# Shaping a nanobody against ribosomal protein bS16

The target is the bacterial small ribosomal subunit protein bS16.

Target sequence: MVVIRLRRTGSKKKPFYQIVVTEKRNARNGKFIEKVGFFDPILKNKKYFLNRDRILYWKKNGAKLSKRVEKILSF

Starting nanobody, numbered sequentially rather than by an antibody scheme: EVQLVESGGGLVQAGESLRLSCAASGSSSSMEFAGWYRQPPGKQREGVAAIIDTDNTSYAESVKGRFAISKANAKNTVYLQMNSLRPEDTAVYYCKVFISNRSYWGQGTQVTVSS

Predicted structure:
């Protein structure tokens, strides 16, 4: 099953995330199919950098979004 | 192993400009994300600006209109143009880059703005 979820690339004290399309069975911070964004919680204004066209493409093709990604995308 | 070199810091007077540079070496990959962060004396590190590409940037409200982030992918270098500097901009400035599926932090460069 294909999912869109966060992939942690920072540390607890310096958090940083990719947003990735991956197989659900893959390790959370392991292999992935495609990078579709970044989330940097240290930034104050714009914290999210999204490729919305690619996210929409994968969603239309059956990818499930994690709750955190759904919240990031709230329109 | 990726190494970051930060430069361009220094001591300036209020109203003057500085340009910070952060160059990545040790990877053939491009920076996919780059940002500048600062740690003022006695405070926690805070975000200043970040960039994916020319049309996809973020700025702290306190620096909007004064600072400009840019990236030269051919040089694997991210820049911060800092105009109209104020004493409250005094801090150690750090770059962070995402390259080769990892994030990396620079060593920091001191910026001191005297009144």
């Amino acid at each position: 099953m294909v999912v869109i979820r966060l992939r942690r690339t920072g540390s607890k004290k310096k958090p940083f995330y990719q947003i990735v399309v991956t197989e659900k069975r893959n390790a959370r911070n392991g292999k992935f199919i495609e990078k579709v964004g970044f989330f940097d919680p240290i930034l104050k204004n714009k914290k999210y950098f999204l490729n919305r066209d690619r996210i929409l493409y994968w969603k239309k093709n059956g990818a499930k979004l994690s709750k955190r990604v759904e919240k990031i995308l709230s329109f | 192993e990726v190494q970051l070199v930060e430069s361009g810091g220094g001591l300036v007077q209020a109203g003057e400009s500085l340009r910070l540079s952060c160059a990545a070496s040790g990877s053939s990959s491009s920076m996919e994300f780059a940002g500048w962060y600062r740690q003022p004396p006695g405070k926690q590190r805070e975000g200043v600006a970040a960039i994916i590409d020319t049309d996809n940037t973020s700025y702290a409200e306190s620096v909007k209109g004064r600072f400009a982030i840019s990236k030269a992918n051919a040089k694997n270098t991210v820049y911060l143009q800092m105009n109209s500097l104020r004493p409250e901009d005094t801090a150690v400035y750090y770059c962070k880059v995402f390259i080769s599926n990892r994030s990396y932090w620079g060593q920091g460069t001191q910026v001191t703005v005297s009144s």

Every structure and outcome here is a prediction from a modeled interface, not a measurement.

## CDR3, CDR1 and the target's phenylalanines

Q: What does F98V do in the binder's CDR3?

A: It ranks worse than the starting design, which remains the baseline. Binder Phe98 lies against target Thr9, Phe16, Gln18 and Phe38, whereas valine reaches only Phe16. Some packing elsewhere also disappears, although binder Asn101 gains a hydrogen bond to target Lys35. Valine is probably too small to cover this strand surface.

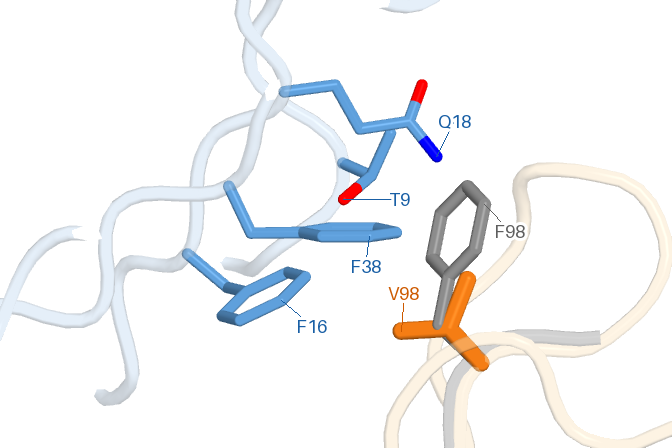
F98V is shown with the old side chain in gray, the new one in orange, and target Thr9, Phe16, Gln18 and Phe38 in blue. Only one of the repeated predictions is pictured each time, with dashes for its possible hydrogen bonds; the discussion ignores those that don't recur across predictions.

Q: How does F33Y, which adds a hydroxyl in CDR1, fare?

A: It ranks about the same and is not kept. Tyrosine preserves the ring's contacts with target Phe16, Phe38, Asp40 and Phe49, and adds a hydrogen bond to Asp40. That bond may only repay the cost of taking the hydroxyl out of water.

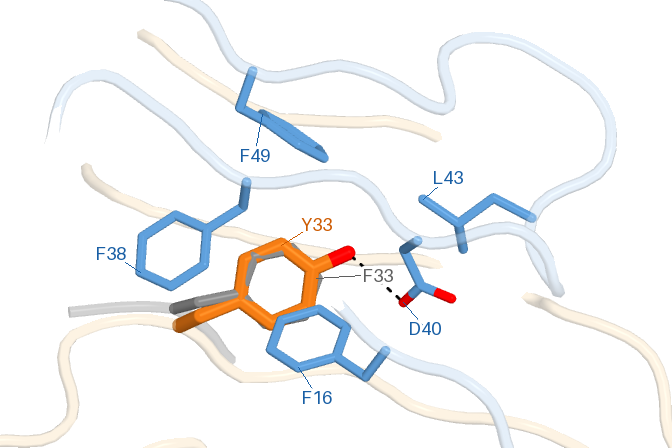
F33Y appears among target Phe16, Phe38, Asp40, Leu43 and Phe49.

## CDR2 and the ends of CDR3

Q: What follows when A50D places a charge in CDR2?

A: The calculation strongly disfavors it. Binder Ala50 rests against target Leu43, but the aspartate candidate yields no reliable arrangement of the complex, so its contacts cannot be read. A likely cause is the cost of burying a carboxylate beside a hydrophobic side chain.

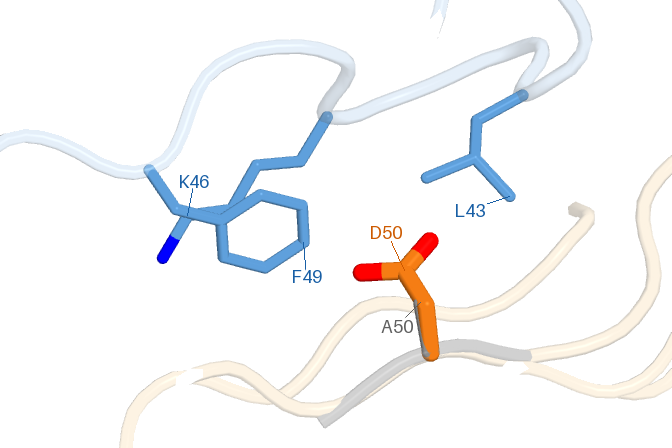
A50D is overlaid on the baseline's pose beside target Leu43, Lys46 and Phe49.

Q: And when K96V removes a charge from CDR3?

A: This candidate ranks far worse. Binder Lys96 lies along target Phe16 and forms a salt bridge with target Asp40; with valine, the binder cannot be placed with confidence. Lysine seems to suit the site by offering both a long hydrocarbon stem and a positive tip.

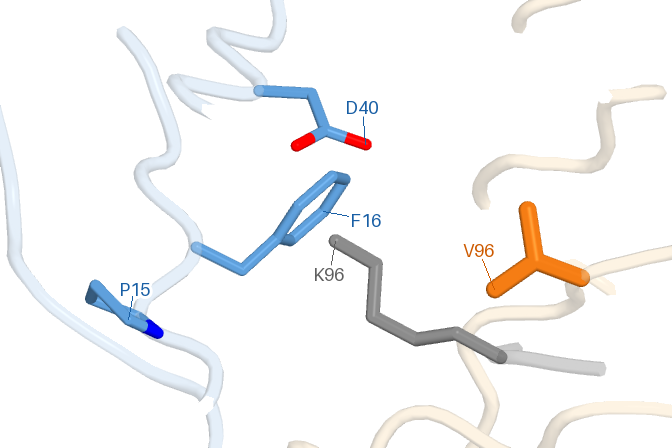
K96V is drawn with target Pro15, Phe16 and Asp40.

Q: Where does the CDR2 mutation S58N rank?

A: Far worse than the baseline. Like serine, asparagine hydrogen-bonds to the backbone of target Lys46 and touches both that residue and target Phe49. The losses lie elsewhere: binder Phe33 leaves target Asp40, and binder Glu61 loses its hydrogen bond to target Asn45. The larger side chain may shift the binder, though these changes hardly explain so large a drop.

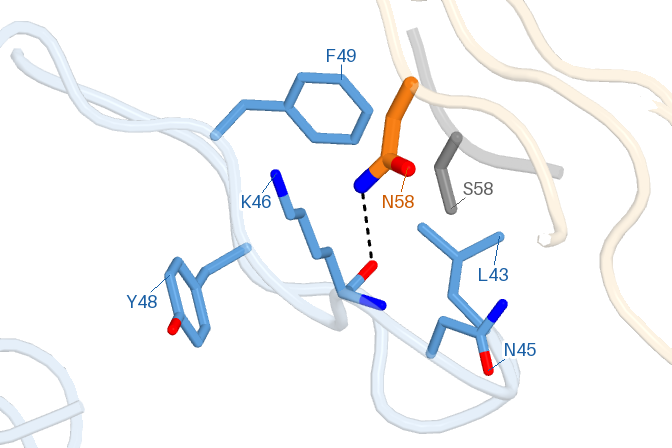
S58N is shown near target Leu43, Asn45, Lys46, Tyr48 and Phe49.

Q: What is the effect of S103L in CDR3?

A: The calculation favors it, and it becomes the new baseline. Binder Ser103 hydrogen-bonds to the backbone of target Thr9. Leucine gives up that bond and settles against target Phe16, while binder Phe98 gains contact with target Lys35. Covering more of the aromatic ring is plausibly worth more than a polar bond that water could also supply.

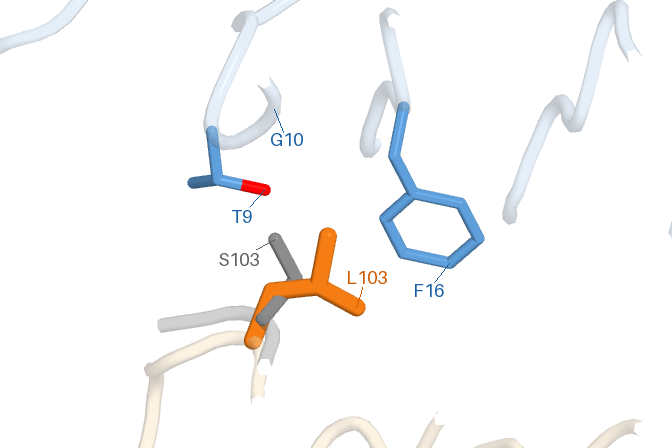
S103L appears beside target Thr9, Gly10 and Phe16.

Q: With Leu103 in place, how does Y59S in CDR2 compare?

A: The ranking hardly moves, so tyrosine stays. Binder residue 59 hydrogen-bonds to target Asn45 through its own backbone, which serine can do as well as tyrosine. The ring appears to contribute little to the interface.

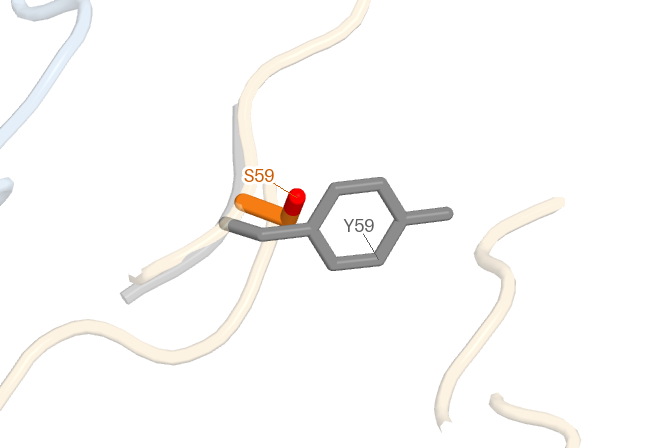
Y59S is shown with no target residue near enough to draw.

Q: What does A50P do in CDR2?

A: It ranks worse. Proline keeps alanine's contact with target Leu43 and adds target Phe49. However, binder Ser58 loses its hydrogen bond to the target's Lys46 backbone and its contact with Phe49, and binder Glu61 no longer bonds to target Asn45. Proline's constrained backbone may distort this part of the binder, outweighing the local gain.

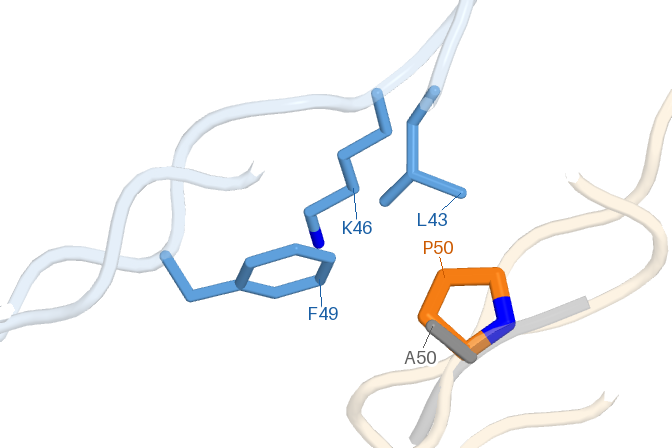
A50P is drawn with target Leu43, Lys46 and Phe49.

Q: How does the aromatic mutation K96W fare in CDR3?

A: It is heavily disfavored. No dependable model of the complex emerges to show what replaces lysine's contacts with target Phe16 and Asp40. Since a small and a large hydrophobic residue both fare badly, the missing salt bridge to Asp40 is the likeliest shared cause.

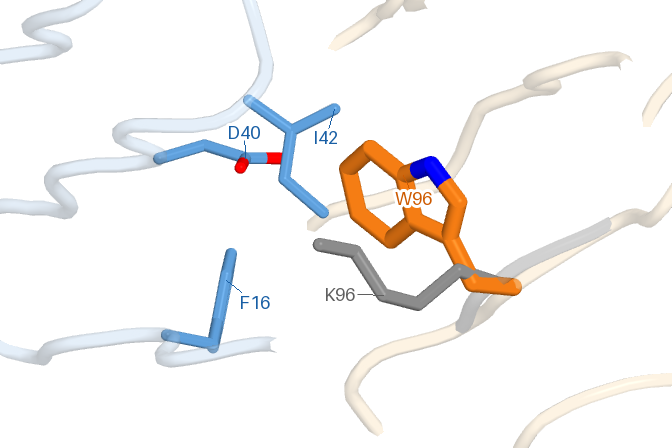
K96W is overlaid on the baseline's pose with target Phe16, Asp40 and Ile42.

Q: What about the same side chain in CDR2, as S58W?

A: It ranks level with the baseline, which keeps Ser58. Tryptophan trades serine's contacts with target Lys46 for packing against target Leu43, Lys44 and Lys47 and a hydrogen bond to the Lys44 backbone, while still touching Phe49. Contacts elsewhere are both gained and lost. This looks like a different fit to the same target loop, with no net advantage.

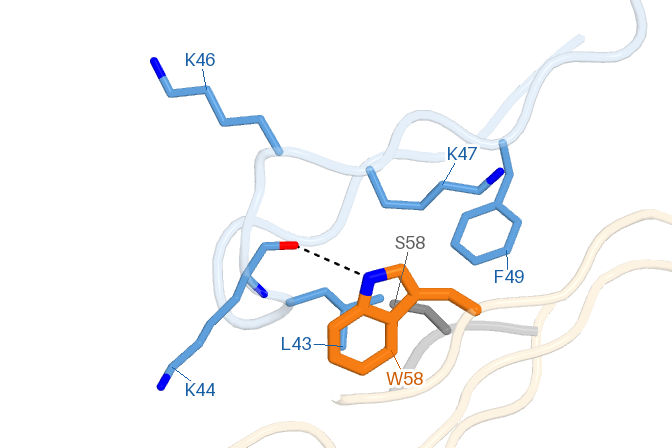
S58W appears among target Leu43, Lys44, Lys46, Lys47 and Phe49.

## The middle of CDR3

Q: How does S100A affect the ranking?

A: It makes little difference and is not carried forward. Neither serine nor alanine at binder position 100 holds a lasting contact with the target, so the hydroxyl presumably has no interface role to lose.

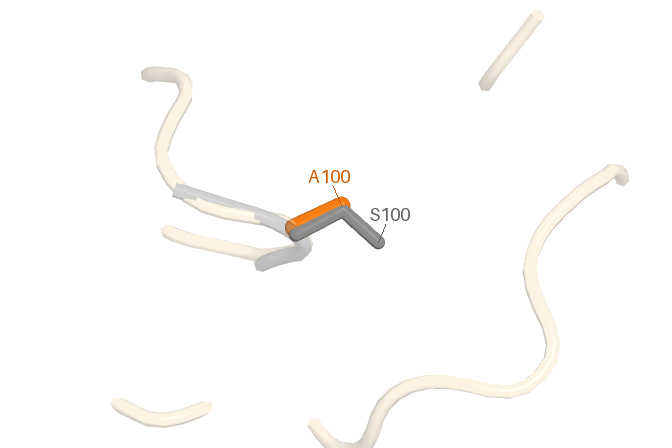
S100A is shown without target residues, as none lies close enough.

## CDR2 and the target loop around Lys46

Q: Where does Y59H place the binder?

A: About level with the baseline, which is retained. Histidine keeps the backbone hydrogen bond to target Asn45, although binder Phe98 loses contact with target Thr9. Three quite different side chains behave alike at position 59, as expected for a contact made by the main chain.

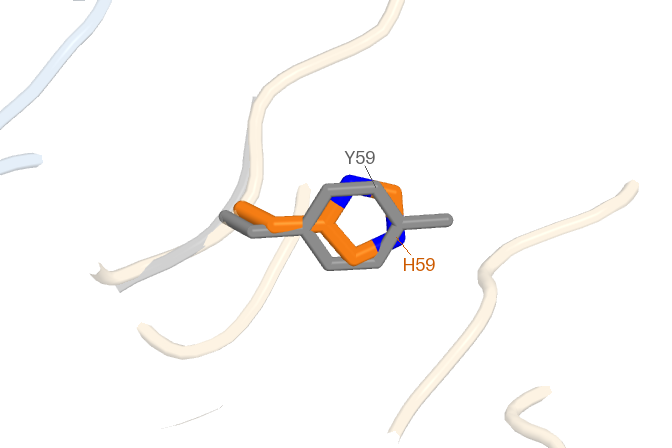
Y59H is drawn with no target residue in range.

Q: How does S58N fare now that the baseline carries Leu103?

A: Again it ranks far worse. This time asparagine keeps only the contact with target Phe49, losing serine's packing and backbone hydrogen bond at target Lys46. Binder Asn56 also loses its bond to Lys46. The details differ between the two backgrounds, but in both asparagine seems to unsettle hydrogen bonds to this loop.

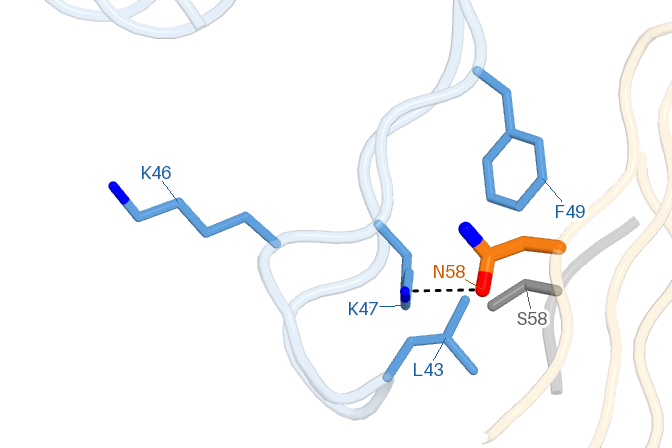
S58N is shown beside target Leu43, Lys46, Lys47 and Phe49.

Q: What does the long, charged side chain of S58R bring?

A: The calculation disfavors it by a wide margin. Arginine still touches target Lys46 and Phe49, but its hydrogen bond moves to the backbone of target Tyr48. Binder Asn56 loses its bond to target Lys46, and binder Tyr59 and Glu61 lose theirs to target Asn45. Bulk alone is an unlikely cause, since tryptophan is tolerated. The broken bonds are a better explanation, perhaps along with added positive charge near a lysine-rich loop.

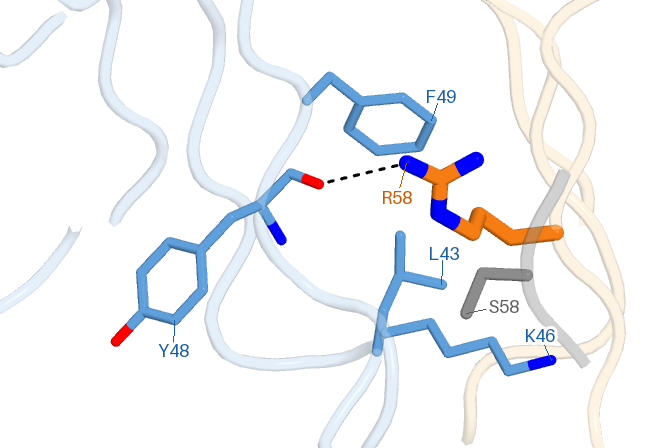
S58R appears with target Leu43, Lys46, Tyr48 and Phe49.

## Around target Phe16 and Phe49

Q: How does L103Q compare in CDR3?

A: It ranks far worse, and leucine stays. Glutamine still touches target Phe16, and binder Asn101 gains a hydrogen bond to target Gln18, while binder Phe98 loses target Lys35. The character of the contact probably matters here, with a polar amide making a poorer partner for the ring than leucine's hydrocarbon.

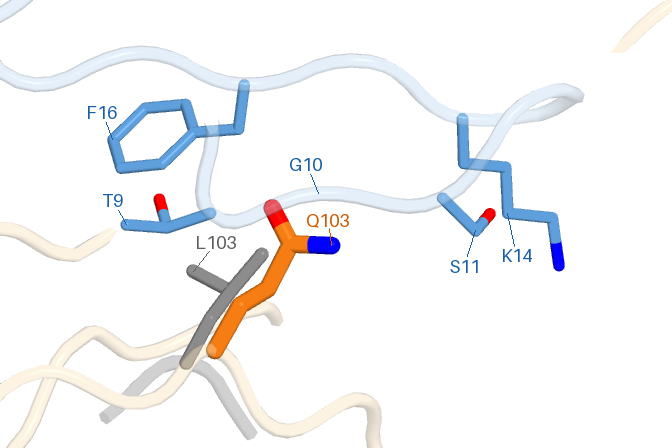
L103Q is drawn with target Thr9, Gly10, Ser11, Lys14 and Phe16.

Q: What happens when I52V trims one carbon from CDR2?

A: The candidate ranks better and becomes the baseline. Binder Ile52 touches target Phe38 and Phe49, while valine touches only Phe49, with binder Ala50 and Asn56 also lying against that ring. The smaller side chain may let CDR2 close more snugly around it.

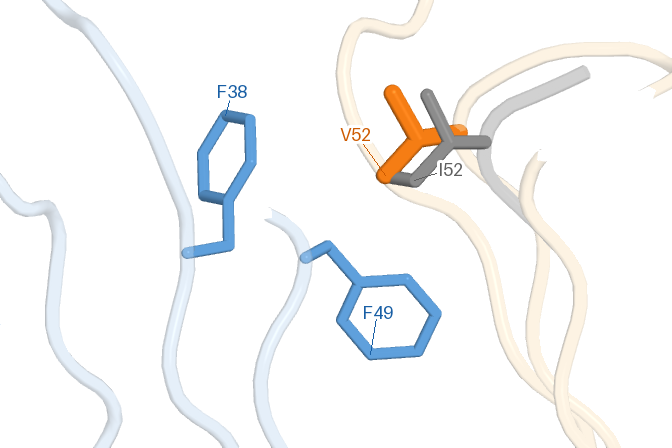
I52V is shown next to target Phe38 and Phe49.

## The interface as a whole

The best design is S103L+I52V, which ranks far better than the start and has a confidently predicted interface.

Final sequence: EVQLVESGGGLVQAGESLRLSCAASGSSSSMEFAGWYRQPPGKQREGVAAIVDTDNTSYAESVKGRFAISKANAKNTVYLQMNSLRPEDTAVYYCKVFISNRLYWGQGTQVTVSS

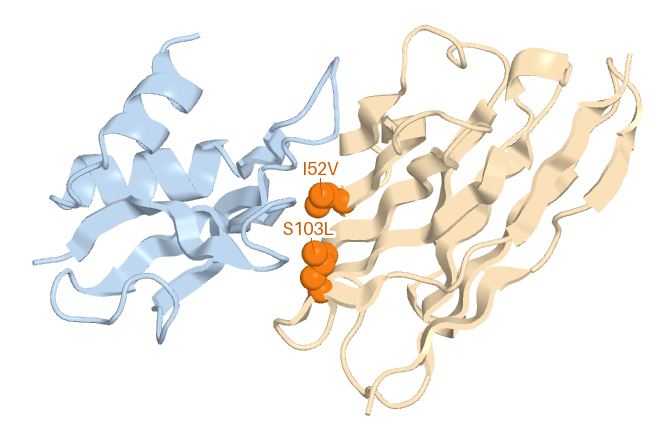
The final complex shows the target in pale blue and the binder in pale orange, with the S103L+I52V side chains as orange spheres.

The predictions favor a binder that covers target Phe16, Phe38 and Phe49 with well-fitted nonpolar groups. That means aromatic rings at binder positions 33 and 98, leucine at 103, and compact alanine and valine at 50 and 52. They also favor binder Lys96, which pairs with target Asp40, while the unvaried framework residue Tyr37 hydrogen-bonds to the same acid.

Along target Asn45 and Lys46, the predictions favor preserving the hydrogen bonds from binder positions 56, 58, 59 and 61. Serine suits position 58, where tryptophan ranks similarly, and positions 59 and 100 tolerate the mutations tried. The choices to avoid in the binder, by these calculations, are valine or tryptophan at 96, aspartate or proline at 50, asparagine or arginine at 58, valine at 98 and glutamine at 103.